Mutating a minibinder against a Spartinivicinus DUF4177 domain-containing protein

Target, the DUF4177 domain-containing protein: MHKIVYTSIKTITVLLLFITPFAQAHDSVQELAYCEAEPDGRNPDCYNISDRRRINSNLRDMLDDGWQLTSVVANSTTGLNYFYFTRLRE

Starting binder and first template: SKEEEKAEIRELLKIAKEQADQQKLTLYDAYRNGQISTDQIIALLDAVFTAYHIIRKALEAELAELS

This is the structural model for those sequences.
């Protein structure tokens, strides 16, 4: 059982990022960040993906820093809400 | 042994976290290269968070059972 769990978990590496050249997006290049928070927005843990930096901000400070809230996704598996922010890059 | 099994599971937890982090970076590379849209990367990131949570909870449950 243990070796089956070990092998199964190593092989569950879902690198199914099959983003092919045929699926071309035409959006302007934007900085992307997200805040992982409780459903009511409390205790946000924010991360700027574009520069790999944790953001020590709350949701309001993100807006004050020029980020636009693009989407809020509730994830029933994690029990958290994900607040996605974009900002135009130079 | 029991201690060897725990050590293997802790290593798998580390690998799972590293792979989830790498998936986020790979998705961002595709996004900034114009290969996927904002809506697409958001959906894919949500899948990364879901998959990592499931794997992490399964491994943590195995550790608890061995402890």
């Amino acid at each position: 059982m243990h070796k089956i769990v070990y092998t199964s978990i190593k092989t569950i590496t879902v690198l199914l990022l099959f983003i092919t050249p045929f699926a071309q997006a035409h959006d302007s290049v934007q900085e992307l960040a997200y805040c992982e928070a409780e459903p009511d927005g409390r205790n946000p843990d924010c991360y700027n993906i574009s520069d790999r930096r944790r953001i020590n901000s709350n949701l309001r400070d993100m807006l004050d820093d020029g980020w636009q809230l693009t989407s809020v996704v509730a994830n029933s598996t994690t029990g958290l809400n994900y607040f996605y922010f974009t900002r135009l890059r130079e | 042994s029991k201690e060897e099994e725990k050590a293997e599971i802790r290593e798998l937890l580390k690998i799972a976290k590293e792979q989830a982090d790498q998936q986020k970076l790979t998705l961002y590379d595709a996004y900034r290269n114009g290969q996927i849209s904002t809506d697409q990367i958001i959906a894919l990131l949500d899948a990364v968070f879901t998959a990592y949570h499931i794997i992490r909870k399964a491994l943590e449950a195995e550790l608890a059972e061995l402890s």

All structures were computed, and changes in binding reflect a prediction model's rating of each interface, not measurements.

Step 1. Glu8 to Arg in the binder's helix 1 and Thr50 to Val in helix 2 were predicted to diminish binding greatly. Glu8 had no steady contact, but Thr50 had hydrogen-bonded to target Asn75 and rested against target Thr77. Valine lacks the hydroxyl for that bond, which may partly explain why the variant could not be placed reliably.

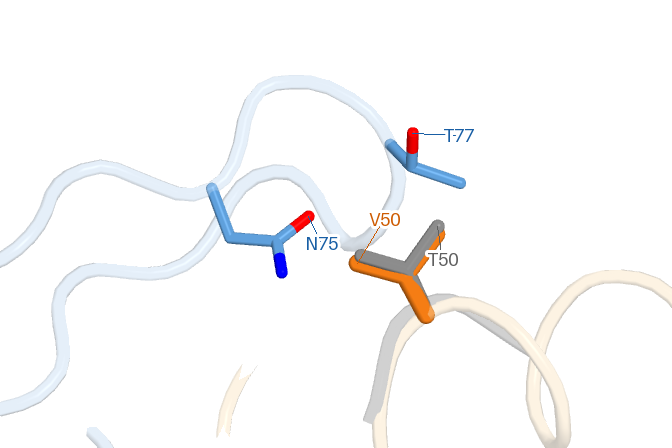
Thr50 to Val, overlaid on the earlier pose beside target Asn75 and Thr77, with the old side chain gray, the new one orange and target residues blue. The close-ups each come from a single predicted structure, whose polar contacts are dashed; some don't hold up in repeat predictions, and the text doesn't count them.

Step 2. Leu25 to Gln in helix 1, with Phe49 to Ala in helix 2, was far inferior by the score. Leu25 had lain against target Arg52, and Phe49 against target Tyr34 and Tyr82. No dependable complex emerged, perhaps because alanine's methyl group cannot fill the space of an aromatic ring.

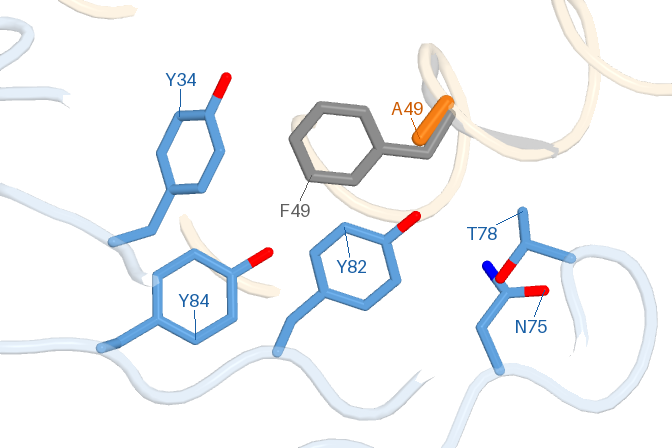
Phe49 to Ala, overlaid near target Tyr34, Tyr82 and Tyr84.

Step 3. Gln35 to Tyr in the binder's loop and Ile42 to Trp in helix 2 underperformed badly in silico. Gln35 had only grazed target Ala23, Gln24 and Ala25, while Ile42 had met target Tyr84. The bulky rings may have crowded the interface, whose arrangement became uncertain.

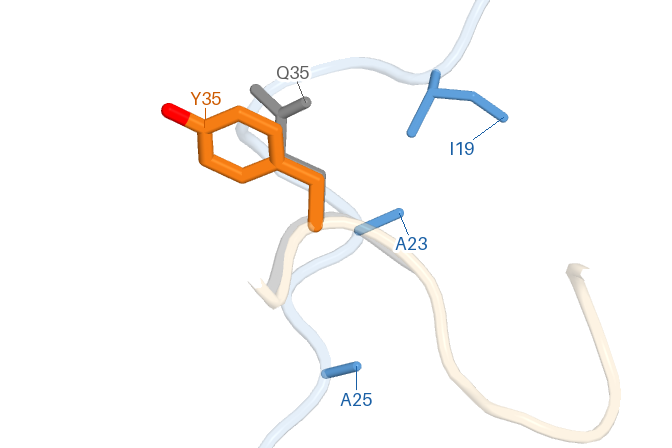
Gln35 to Tyr, overlaid near target Ile19, Ala23 and Ala25.

Step 4. Thr38 to Ile and Asp46 to Gln, both in helix 2, were predicted to boost binding. Position 38 traded a backbone hydrogen bond to target Asp27 for light contact with target Leu32, Thr70 and Thr86. Gln46 kept aspartate's hydrogen bond to target Asn75, added one to target Tyr84 and packed against target Val73 and Tyr82. The longer, neutral side chain plausibly reached these strands better, although neither mutation was tested alone. Both entered the template.

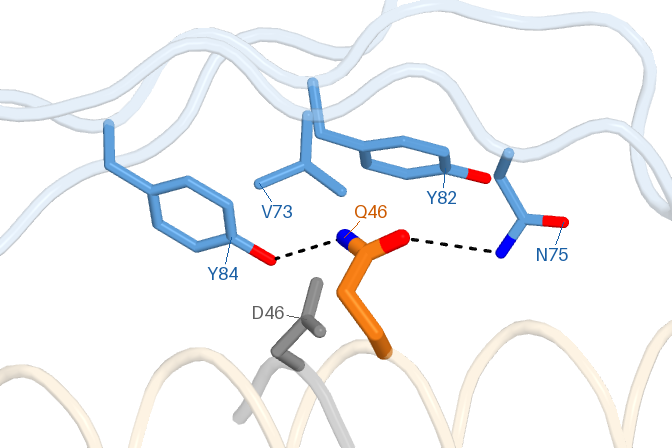
Asp46 to Gln among target Val73, Asn75, Tyr82 and Tyr84.

Step 5. Pairing Tyr28 to Phe in helix 1 with Thr50 to Val proved inferior by the score. Phe28 still touched target Leu32, Ile49 and Ser50, and Val50 still touched target Thr77. However, position 50 lost its hydrogen bond to target Asn75, and binder Lys24 stopped packing against target Tyr34. Similar shapes apparently could not make up for the missing hydroxyls.

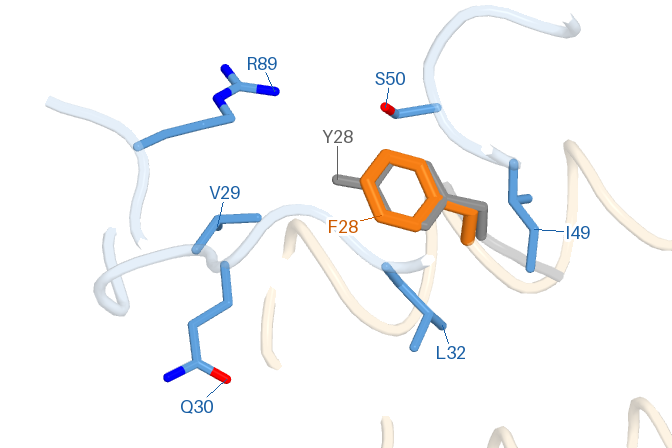
Tyr28 to Phe beside target Leu32, Ile49 and Ser50.

Step 6. Gln19 to Arg in helix 1 and Phe49 to Pro were predicted to diminish binding sharply. Gln19 had merely brushed target Ile9 and Thr13. Proline removed the ring that met target Tyr34 and Tyr82, and it also tends to break helices, so either effect could explain the lack of a credible complex.

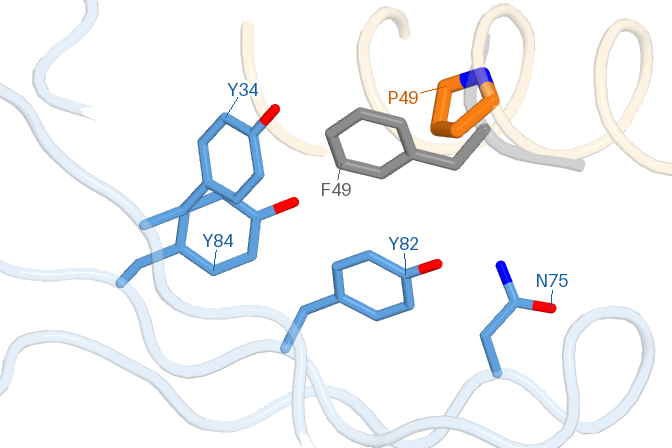
Phe49 to Pro, overlaid near target Tyr34 and Tyr82.

Step 7. With Gln35 to Trp in the loop and Ile55 to Leu in helix 2, the binder greatly underperformed the template in silico. Gln35 had rested on target Pro21, and Ile55 on target Val5 and Ile9. Added bulk or altered branching may have spoiled the fit, but the modelled complex was too uncertain to tell.

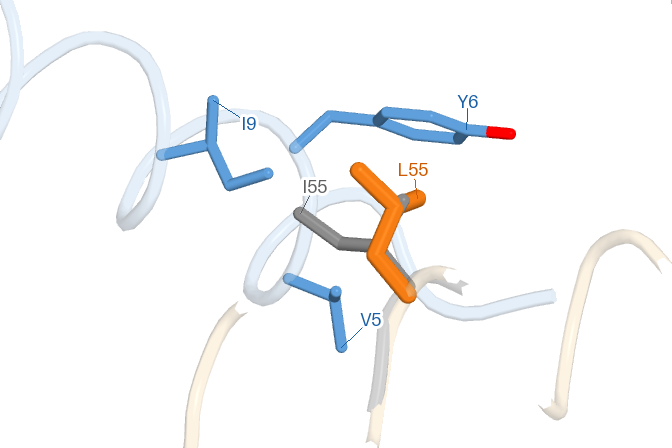
Ile55 to Leu, overlaid near target Val5, Tyr6 and Ile9.

Step 8. Asp29 to Glu in helix 1 and Phe49 to Tyr gave a variant far inferior by the score, with no reliable placement. Asp29 had only skimmed target Arg52, and glutamate preserved its charge. Tyrosine added a hydroxyl to the ring lying against target Tyr34 and Tyr82, where there may have been no room for it.

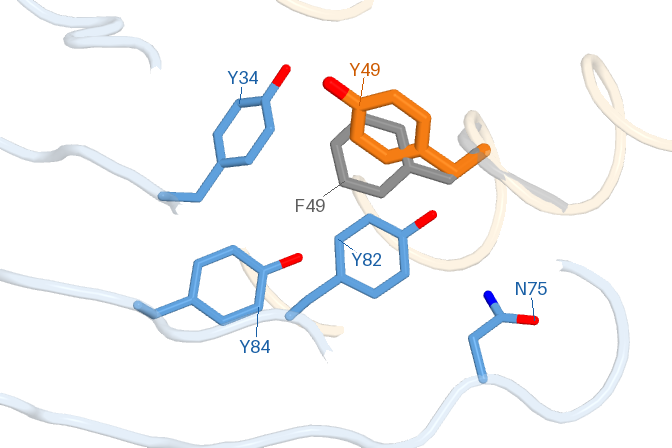
Phe49 to Tyr, overlaid near target Tyr34, Asn75 and Tyr82.

Step 9. Tyr31 to Leu in helix 1 and Gln35 to Asp in the loop underperformed severely in silico. Tyr31 had covered target Val29 and Leu32, and Gln35 had touched target Pro21. A smaller side chain and a new charge may have suited these nonpolar partners poorly, and no convincing pose remained.

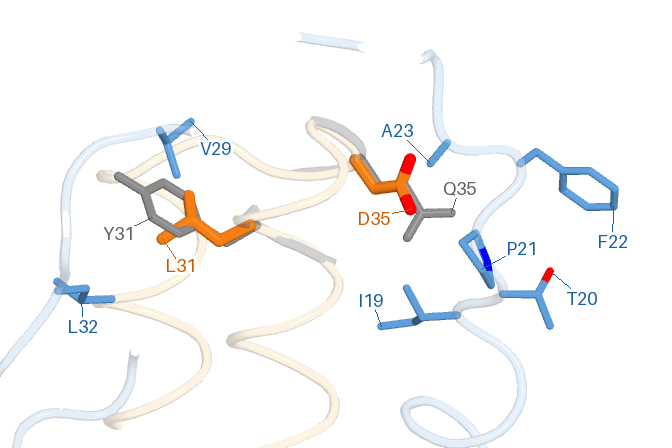
Tyr31 to Leu and Gln35 to Asp, overlaid near target Pro21, Val29 and Leu32.

Step 10. Leu45 to Thr and Phe49 to Ser, a turn apart in helix 2, were predicted to diminish binding markedly. Leu45 had contacted target Ile49, and Phe49 target Tyr34 and Tyr82. Small polar residues probably stripped this patch of hydrophobic surface, leaving the binder's position in doubt.

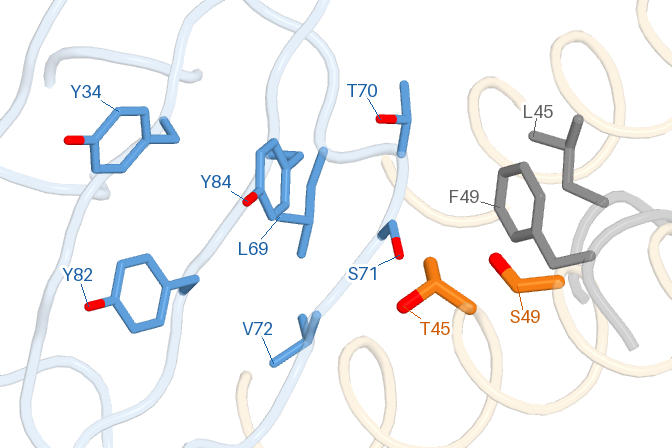
Leu45 to Thr and Phe49 to Ser with target Tyr34, Ser71, Tyr82 and Tyr84.

Step 11. Asp29 to Gln in helix 1 and His53 to Gln in helix 2 were far inferior by the score. The first removed a negative charge near target Arg52. The second removed a ring that had packed against target Thr77 and Thr78 and hydrogen-bonded to the former's backbone. Either loss might explain why no clear pose was found.

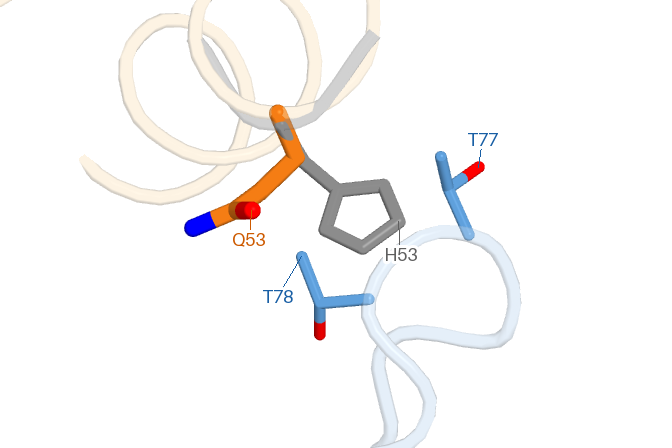
His53 to Gln, overlaid near target Thr77 and Thr78.

Step 12. Leu45 to Ala and Glu62 to Ile, both in helix 2, underperformed by a wide margin in silico. Leu45 had leaned on target Ile49, and Glu62 on target Met1. Alanine was perhaps too short to reach its partner, though there was no trustworthy structure to confirm this.

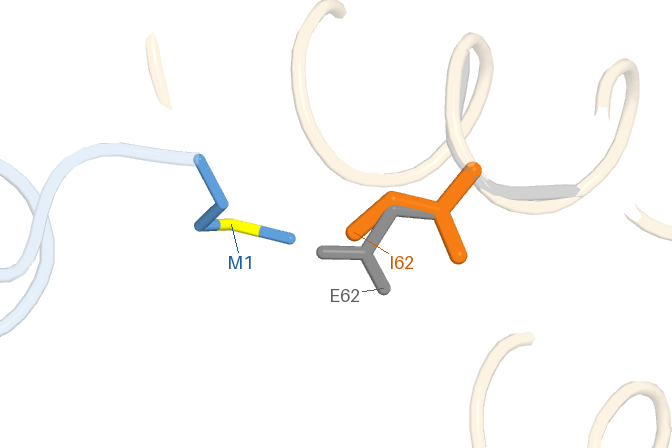
Glu62 to Ile, overlaid near target Met1.

Step 13. Leu25 to Glu and Arg32 to Met, both in helix 1, outperformed the template in silico. Glu25 formed a salt bridge with target Arg52, where leucine had only packed. Arg32 had grazed target Asp27, Ser28 and Val29, whereas Met32 settled on target Ser50. The pose shifted: binder Tyr28 left target Leu32 for target Tyr47 and Arg52, and replaced binder Lys24 as the hydrogen-bond partner of target Tyr34. Better charge matching plausibly helped, and both mutations were carried forward.

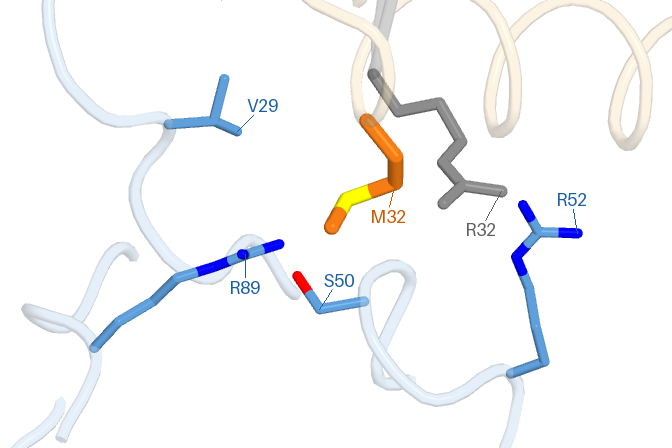
Arg32 to Met near target Val29, Ser50 and Arg52, with the old binder overlaid on the new pose.

Step 14. Tyr28 to Phe and Gln46 to Arg, one in each helix, were predicted to diminish binding steeply. Phenylalanine could not keep the hydrogen bond to target Tyr34. Arginine, long and charged, probably fitted poorly where glutamine had bonded to target Asn75 and Tyr84. The binder had no well-defined placement.

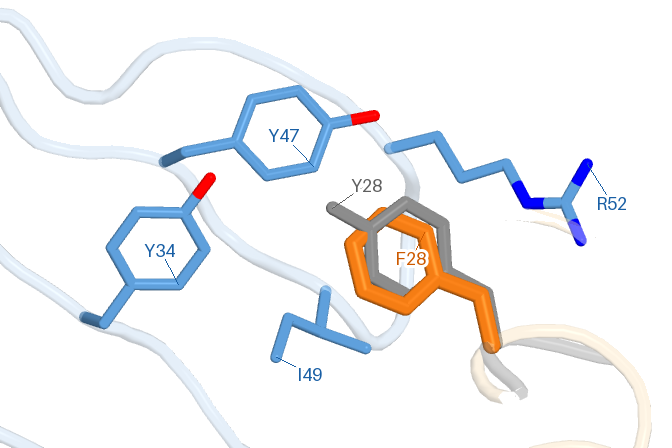
Tyr28 to Phe with target Tyr34, Tyr47, Ile49 and Arg52.

Step 15. Gln19 to Met and Tyr28 to Thr, both in helix 1, were inferior by the score. Met19 gained contacts with target Ile9 and Thr13. Thr28 still touched target Ile49 and Arg52 but gave up target Tyr34 and Tyr47, which binder Lys24 engaged instead. These gains apparently did not offset losing the tyrosine.

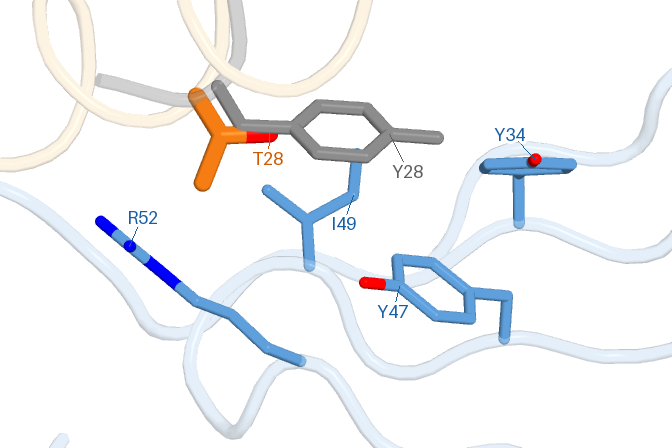
Tyr28 to Thr with target Tyr34, Tyr47, Ile49 and Arg52.

Step 16. Met32 to Arg in helix 1 and Leu44 to Lys in helix 2 underperformed in silico. Position 44 had no steady contact before or after. Arg32 added packing and a hydrogen bond to the backbone of target Ser50, but sat close to target Arg52, suggesting charge repulsion. The pose also moved, separating binder Tyr28 from target Arg52 and binder Tyr31 from target Val29.

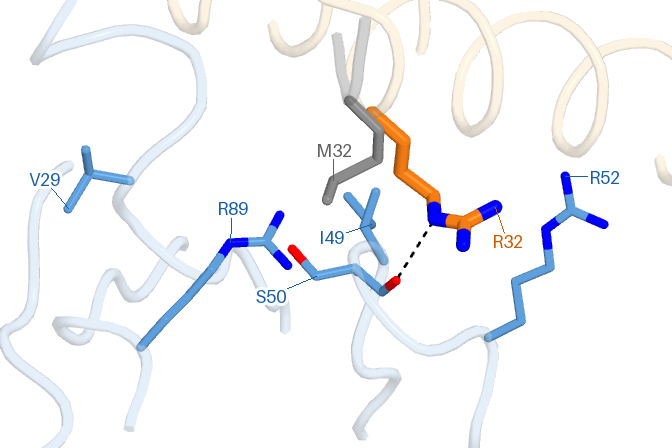
Met32 to Arg beside target Ile49, Ser50 and Arg52.

Step 17. Leu27 to Met in helix 1 and Gln35 to Gly in the loop were predicted to diminish binding. Neither position steadily touched the target in either design, yet binder Tyr28 lost its hydrogen bond to target Tyr34. A looser loop or altered internal packing may have acted indirectly.

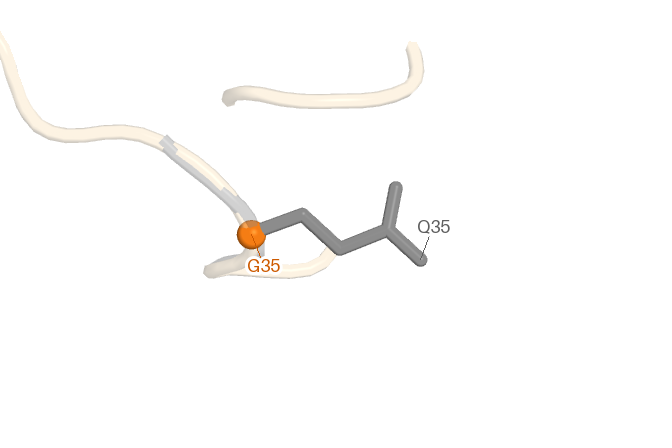
Gln35 to Gly, with no target residue near enough to draw.

Step 18. Gln19 to Tyr in helix 1 and Ala51 to Lys in helix 2 were superior by the score and joined the template. Neither the old nor the new residues made steady contact with the target, so the contacts did not explain the gain.

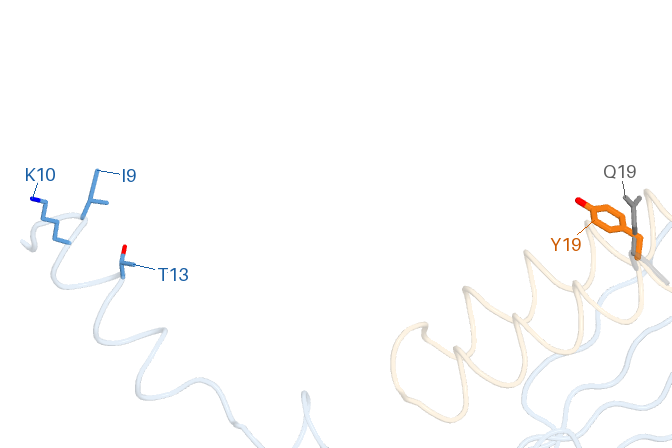
Gln19 to Tyr with target Ile9, Lys10 and Thr13.

Step 19. Leu45 to Trp and Phe49 to Met in helix 2 underperformed heavily in silico. Leu45 had lightly touched target Tyr34, Ile49 and Tyr84, where tryptophan may have been too large. Methionine offered no flat ring to target Tyr34 and Tyr82, and the complex could not be modelled with confidence.

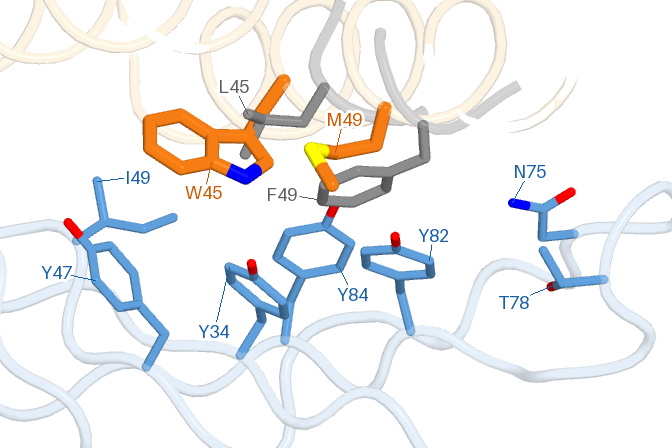
Leu45 to Trp and Phe49 to Met with target Tyr34, Ile49, Tyr82 and Tyr84.

The best design came from step 18 and was far superior to the start by the score, with a confidently predicted interface. It carried Gln19 to Tyr, Leu25 to Glu, Arg32 to Met, Thr38 to Ile, Asp46 to Gln and Ala51 to Lys.

Final binder: SKEEEKAEIRELLKIAKEYADQQKETLYDAYMNGQISIDQIIALLQAVFTKYHIIRKALEAELAELS

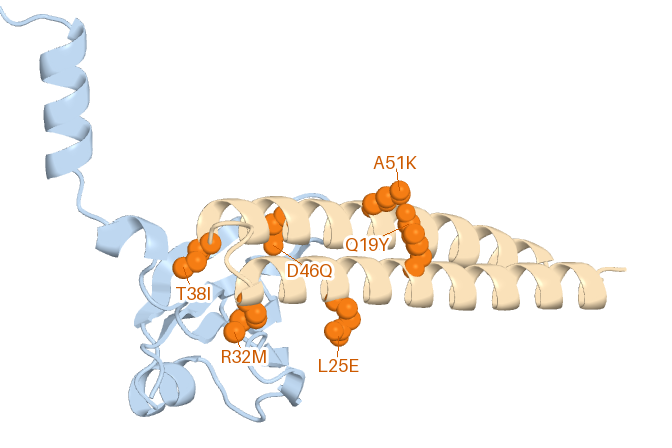
The final complex, with the target pale blue, the binder pale orange and side chains that differ from the start as orange spheres.

Because mutations came in pairs, preferences at single positions remained inferences. In binder helix 1, the predictions favored acidic residues at 25 and 29, both forming salt bridges with target Arg52, and an uncharged Met32 on target Ser50. They also favored tyrosines that both packed and hydrogen-bonded: Tyr28 bonded to target Tyr34, and Tyr31 to the backbone of target Gln30.

In helix 2, they favored hydrophobic Ile41, Ile42, Leu45 and Phe49 over the target's strands, Gln46 bridging target Asn75 and Tyr84, a hydroxyl at 50 for target Asn75, and His53 and Ile54 against target Thr77. They argued against positive charge near target Arg52, removing the hydroxyls at 28 and 50, and altering Gln35 or Leu45. Above all they favored keeping Phe49, since every variant that replaced it, even with tyrosine, was predicted to bind far more weakly.